User: I am looking at a minibinder for a sigma-70 family RNA polymerase sigma factor from an unclassified Nonomuraea.

The target, possibly a single domain, is: MPPSIPDPGHFMDALIDARAVKPLIDALPPRGKHTLLLRFSADRSQAEIAGELGISQMHVSRILRAVLTQIRQALTAQ

The starting design is: SSEEWERIIESFRNAARELAKGVSDEEAQAIIKKLKAEVERLKDPEVKEKARWLLVQGAILLAIARGQ

Folding the sequences together gives this model.
């Protein structure tokens, strides 16, 4: 079993080795970073994010899906 | 500032230990909610901002690990 994606019980160790995730976040445009912060730190729904940013909920969903896909691909391409 | 950073890192470690018990999605959300509240109680704005971004990174990794 390849151990490329951390399980829930080891996410702190993966955070300490955040070199895989942090550069990908830092490379996002400001709207992308803002969307991540609102969703994952401020616990806003996608509808609330859409209202705050003045974009569609579908656009918010596409941003979040693209970021998760990109990060997942970076973690598994090692 | 150093003291607050060490305390919040221990809170992250405690959350990781609880998640290792094979919890439900509801229990995982409760663990993360508690951790978020601890981050928001931090007084040093530099430590708080670093901890907020650590939360974002951890939440993304958790979502990926849980098949989302």
């Amino acid at each position: 079993m390849p151990p490329s994606i951390p399980d829930p019980g080891h996410f702190m160790d993966a955070l300490i080795d955040a070199r895989a995730v942090k550069p990908l976040i830092d490379a996002l445009p400001p709207r992308g970073k803002h969307t991540l912060l609102l969703r994952f730190s401020a616990d806003r729904s996608q509808a609330e994010i859409a209202g705050e940013l003045g974009i569609s909920q579908m656009h918010v969903s596409r941003i979040l899906r693209a970021v998760l896909t990109q990060i997942r691909q970076a973690l598994t391409a090692q | 500032s150093s003291e607050e950073w060490e305390r919040i890192i221990e809170s992250f470690r405690n959350a990781a230990r609880e998640l290792a018990k094979g919890v439900s999605d509801e229990e995982a959300q409760a663990i993360i909610k508690k951790l978020k509240a601890e981050v928001e109680r931090l007084k040093d704005p530099e430590v708080k901002e670093k901890a907020r971004w650590l939360l974002v990174q951890g939440a993304i990794l958790l979502a990926i690990a849980r098949g989302q």

How does it sit?

Model: Every structure and outcome here comes from computation, with no experimental measurement behind it. The binder's third helix lays Trp53, Leu54, Val56, Ile60, Leu61 and Ile64 on a largely hydrophobic target surface that includes Leu15, Val21, Ile25, Phe40 and Leu68. Its first helix covers target Pro8 and Met12, while Lys36 on its second forms a salt bridge with target Asp43.

User: What does A20G+K50R do?

Model: Binder Ala20 grazes target Gly9, and Lys50 has no steady partner. The pair is predicted to strengthen binding and becomes the working design. Gly20 skims target Pro8 and Gly9, Arg50 stays free, and binder Gln57 gains a hydrogen bond to the target's Lys22 backbone. The replaced residues' own contacts hardly explain the gain.

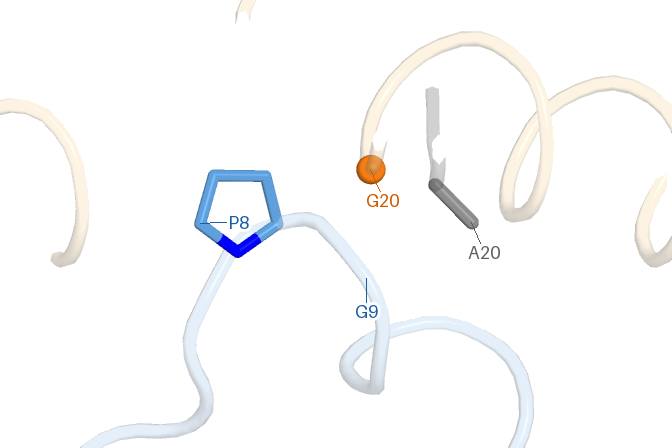
A20G is shown near target Pro8 and Gly9, with old side chains gray, new ones orange and target residues blue. Throughout, dashed lines are the polar contacts of just the one model drawn; the description keeps to bonds found in a majority of the models.

User: And Q57R+L61Y+L62V?

Model: Binder Gln57 and Leu61 touch target Leu15 and Val21, with Gln57 also hydrogen bonding to the backbone of Val21 and Lys22. Leu62 meets target Pro8 and Phe11. This design is predicted to weaken binding sharply, and no reliable placement emerges. Two larger side chains may crowd the interface.

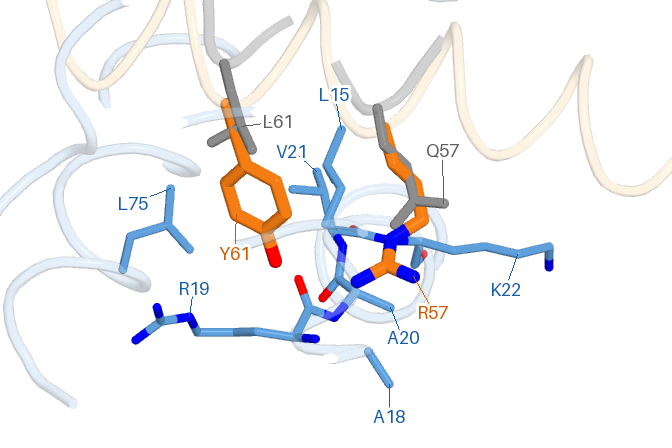
Q57R and L61Y are overlaid on the earlier pose near target Leu15, Val21 and Lys22.

User: What about L54H+Q57L?

Model: Binder Leu54 rests on target Leu15, beside Gln57 and its backbone bonds. The pair is predicted to be very harmful, leaving the binder's position uncertain. Leucine cannot make side-chain hydrogen bonds and histidine may fit poorly, but their effects cannot be separated.

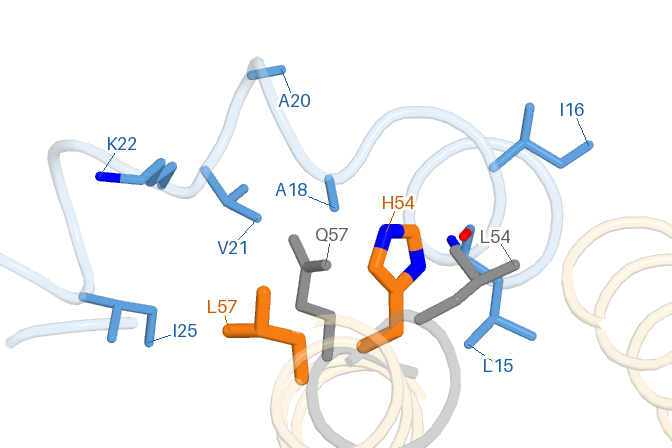
L54H and Q57L are shown near target Leu15, Val21 and Lys22.

User: How does I60M+A63E fare?

Model: Binder Ile60 nestles against target Ile25, Leu36 and Phe40, and Ala63 also touches Phe40. Binding is predicted to weaken. Met60 reaches further, to target Leu68 and Ile71, and Glu63 pairs with target Arg39, but binder Trp53 and Gln57 lose target Lys22. The added contacts may come at the expense of fit elsewhere.

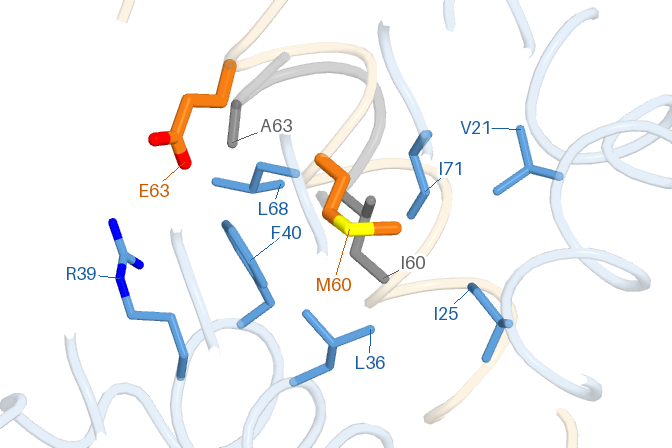
I60M and A63E are shown with target Ile25, Leu36, Arg39 and Phe40.

User: What happens with V56T+A59G?

Model: Both binder residues lie against target Phe40, and Val56 also meets Ser41. These replacements are predicted to be helpful and join the working design. Thr56 keeps both contacts, while Gly59 only brushes Phe40. A valine-shaped residue with a hydroxyl may suit the neighboring serine, though neither replacement is tested alone.

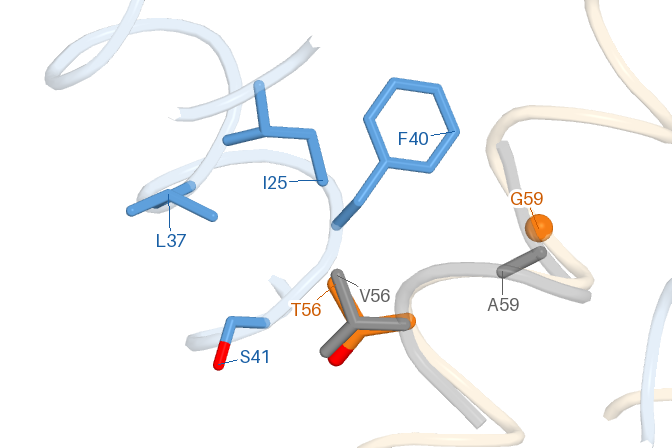
V56T and A59G are shown beside target Phe40 and Ser41.

User: And W53D+T56D?

Model: Binder Trp53 covers target Lys22 and Ile25, and Thr56 touches Phe40 and Ser41. The prediction is much weaker binding, with no dependable pose. Losing a large ring and bringing two charges to a mostly nonpolar surface is probably costly.

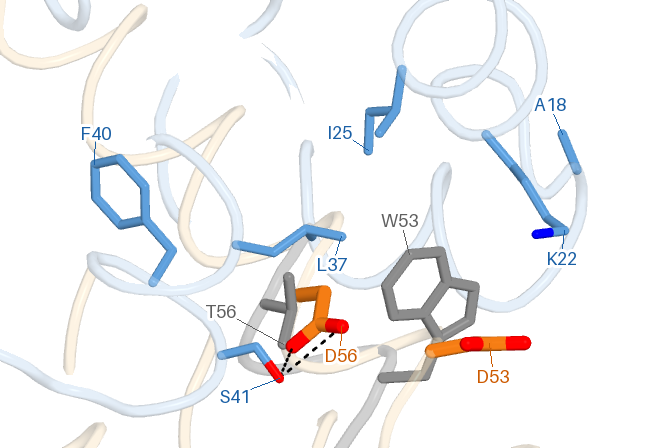
W53D and T56D are shown near target Lys22, Ile25, Phe40 and Ser41.

User: What does L54K do alone?

Model: Binder Leu54 contacts target Leu15. The replacement is predicted to be harmless but brings no gain, so it is not kept. Lys54 hydrogen bonds to the backbone of target Leu15 and Ile16, while binder Phe12 loses target Met12. The new bonds may roughly offset the lost packing.

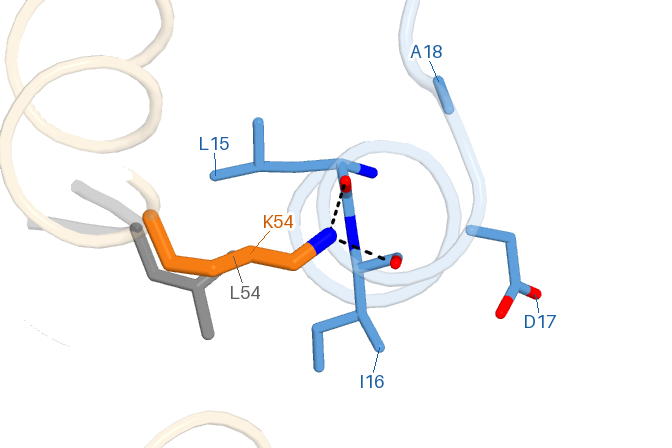
L54K is shown beside target Leu15 and Ile16.

User: How about T56I+Q57R?

Model: Binder Thr56 sits on target Phe40 and Ser41, and Gln57 on Val21. This combination is predicted to be strongly harmful. Ile56 keeps the same partners and Arg57 bonds to the target's Leu15 backbone, but binder Trp53 loses target Lys22 and Ile25. The extra bulk may dislodge the tryptophan.

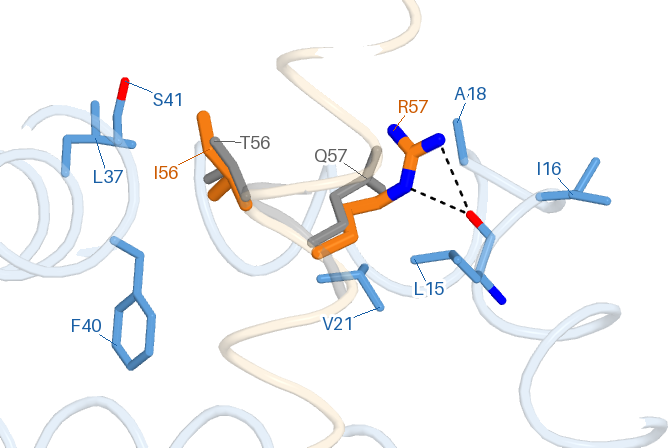
T56I and Q57R are shown with target Leu15, Val21, Phe40 and Ser41.

User: And R13H+K36E+L61R?

Model: Binder Arg13 grazes target Met12 and Ile16, Lys36 pairs with Asp43, and Leu61 touches Phe11 and Val21. Together they are predicted to weaken binding greatly. His13 rests on target Met12, and Glu36 faces the like-charged Asp43. Arg61 pairs with target Asp17 but also approaches Arg19. Repulsion at either site could contribute.

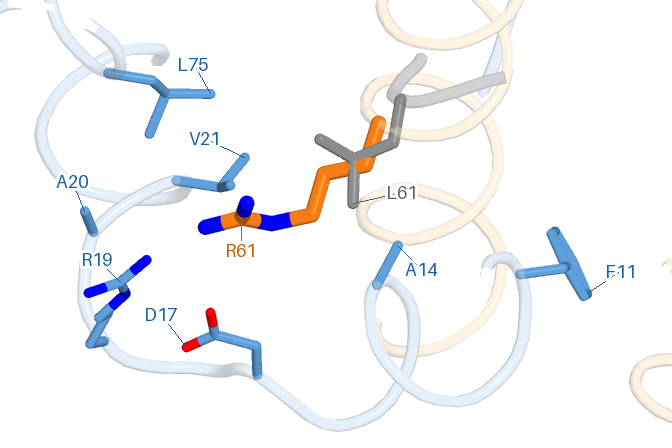
L61R is shown among target Phe11, Asp17, Arg19 and Val21.

User: What about K36R?

Model: Binder Lys36 forms the salt bridge to target Asp43. Arginine is predicted to strengthen binding, and it enters the working design. It keeps the bridge, lies against Asp43 and adds a hydrogen bond to the target's Phe40 backbone. Its broad guanidinium group probably serves both partners at once.

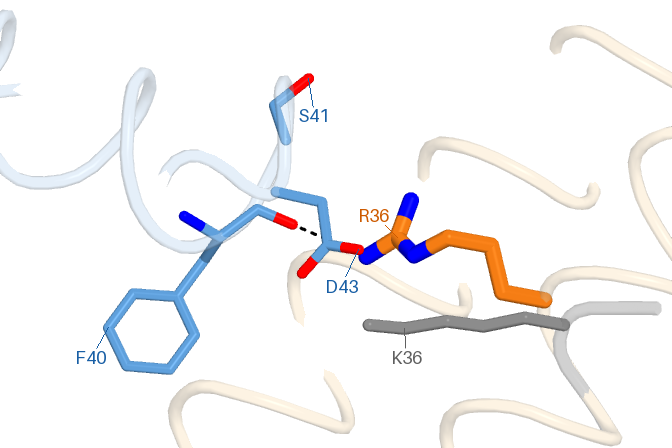
K36R is shown with target Phe40, Ser41 and Asp43.

User: What follows from V23K+R36E?

Model: Binder Val23 is in a loop with no lasting target contact, while Arg36 holds target Phe40 and Asp43. A large loss of binding is predicted. Lys23 finds no partner, and Glu36 trades both bonds for a negative charge beside Asp43, making it the likelier cause.

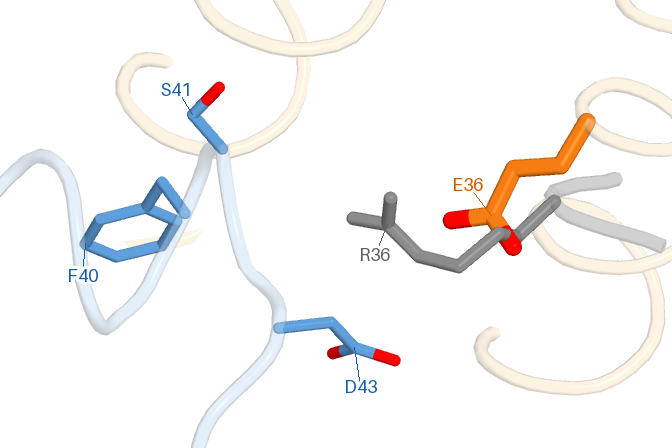
R36E is shown near target Phe40 and Asp43.

User: And A16Y+I60K?

Model: Binder Ala16 touches target Met12, and Ile60 sits among Ile25, Leu36 and Phe40. The pair is predicted to be severely harmful, and the binder has no trustworthy placement. Burying lysine's charge among those hydrophobic residues is a plausible reason.

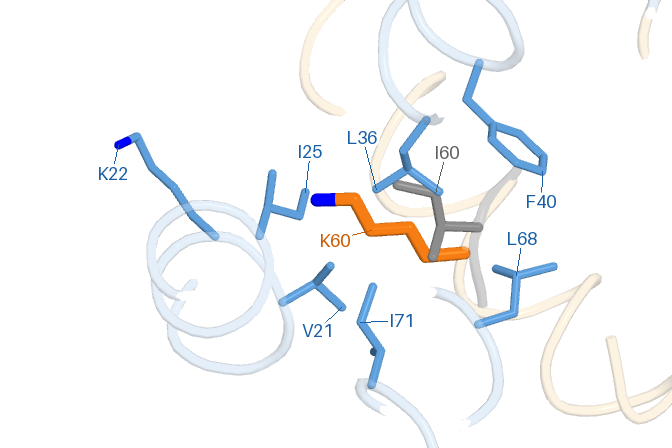
I60K is overlaid on the earlier pose among target Ile25, Leu36 and Phe40.

User: How does R36Y+A65D do?

Model: Binder Arg36 engages target Phe40 and Asp43, and Ala65 touches Pro8. This design is predicted to weaken binding. Tyr36 keeps the backbone bond but cannot form a salt bridge, and Asp65 leaves target Pro8. The binder shifts, and although its Lys33 picks up Asp43, lost contacts with target Met12, Leu15 and Lys22 may outweigh that.

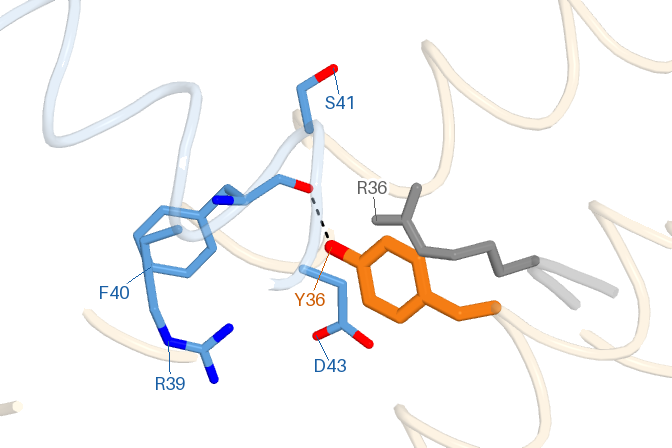
R36Y is shown beside target Phe40 and Asp43.

User: What about A16Y+Q57A?

Model: Binder Ala16 meets target Met12, while Gln57 touches Leu15 and Val21 and bonds to the Lys22 backbone. The pair is predicted to be harmless, with no gain, and the working design stands. Tyr16 covers target Phe11 and Met12, perhaps compensating for Ala57 retaining only Val21. Tolerance of Tyr16 here points toward I60K as the earlier problem.

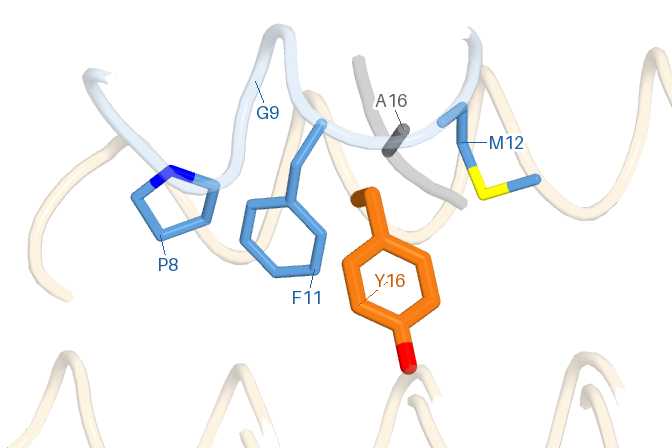
A16Y is shown near target Phe11 and Met12.

User: And L54K+Q57E+G59K?

Model: Binder Leu54 and Gln57 share target Leu15, Gln57 also engages Val21 and Lys22, and Gly59 skims Phe40. The three are predicted to be helpful and are carried forward. Lys54 bonds to the backbone of target Leu15 and Ile16. Glu57 touches target Ala18 and Val21 and keeps the Lys22 backbone bond. Lys59 bonds to the target's Phe40 backbone and pairs with Asp43. Since L54K alone was neutral, the other two may matter more.

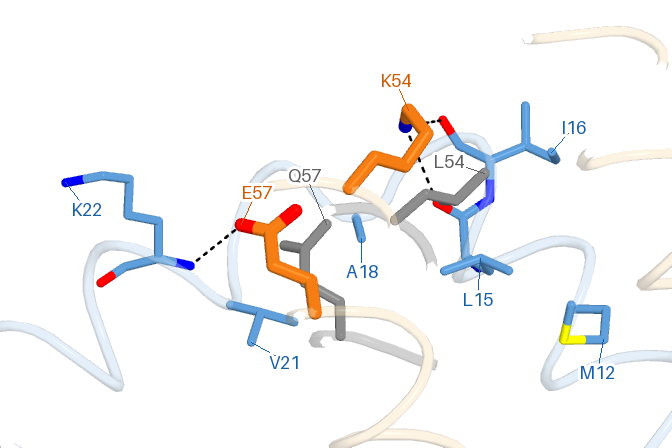
L54K and Q57E are shown with target Leu15, Ile16, Ala18, Val21 and Lys22.

User: What does A16R do?

Model: Binder Ala16 lies on target Met12. Predicted binding is essentially unchanged, and the replacement is left out. Arg16 spreads over target Gly9, Met12 and Asp13, but binder Phe12, Lys54 and Leu62 each lose a contact, so the changes may cancel.

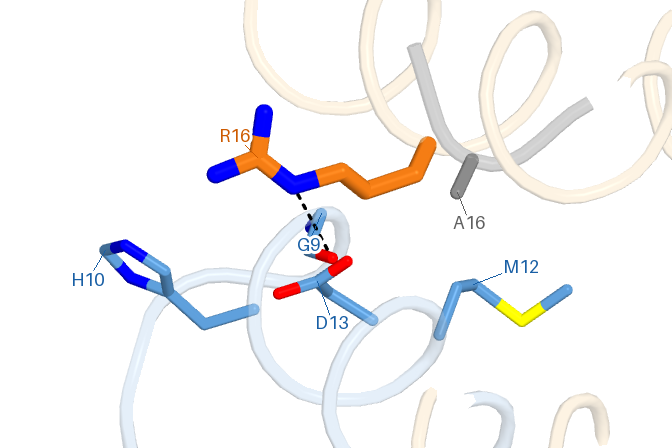
A16R is shown beside target Gly9, Met12 and Asp13.

User: And L19P+I60L?

Model: Binder Leu19 touches target Phe11, and Ile60 meets Ile25, Leu36 and Phe40. These replacements are predicted to weaken binding markedly. Pro19 loses its contact and the binder shifts, although Leu60 keeps its partners and adds target Leu68. Proline may distort the first helix, but the leucine cannot be cleared.

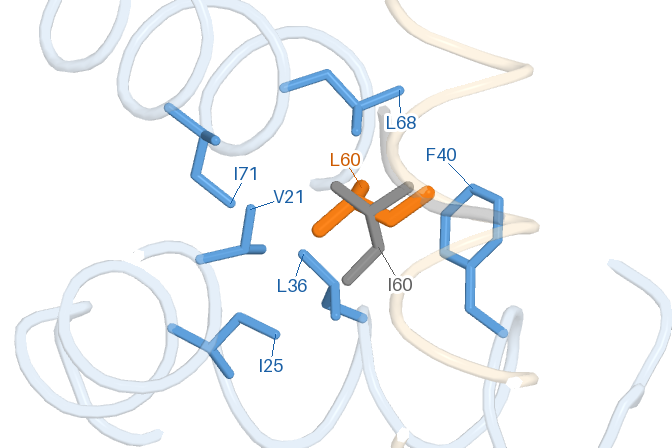
I60L is shown among target Ile25, Leu36, Phe40 and Leu68.

User: Which design comes out best?

Model: It carries A20G+K36R+K50R+L54K+V56T+Q57E+A59K relative to the start. It is predicted to bind far more strongly, with a confidently modelled interface.

Its sequence is: SSEEWERIIESFRNAARELGKGVSDEEAQAIIKKLRAEVERLKDPEVKERARWKLTEGKILLAIARGQ

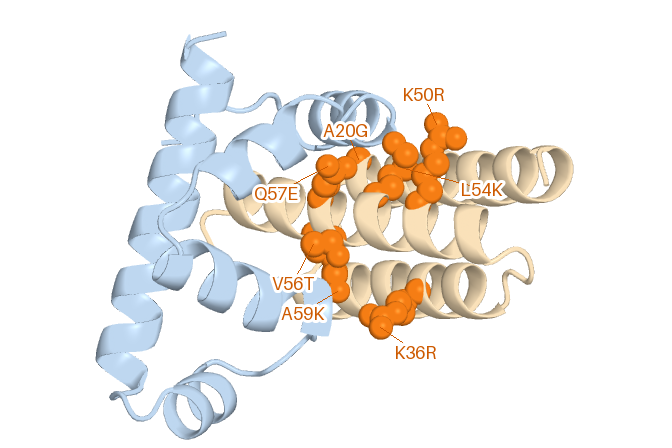
The final complex has the target pale blue, the binder pale orange and side chains that differ from the start as orange spheres.

User: So what does this target want from a binder?

Model: The predictions favor a hydrophobic core on the third helix: Trp53 on target Lys22, Ile25 and Leu37, Ile60 on Ile25, Leu36 and Phe40, Leu61 on Phe11 and Val21, and Ile64 on Leu68 and Ile71. Binder Phe12 and Leu19 extend it over target Leu15 and Phe11, while position 16 tolerates larger residues.

Around that core, they favor polar side chains that reach the target's backbone. Arginine at binder position 36, beside target Phe40 and Asp43, is the one gain shown in isolation. Lys59 serves the same site, and Lys54, Glu57 and the compact Thr56 do well in combination.

They disfavor negative charge facing target Asp43, charges at binder positions 53, 56, 60 and 61, arginine at 57 and proline in the first helix, although each of these warnings comes from designs with several replacements.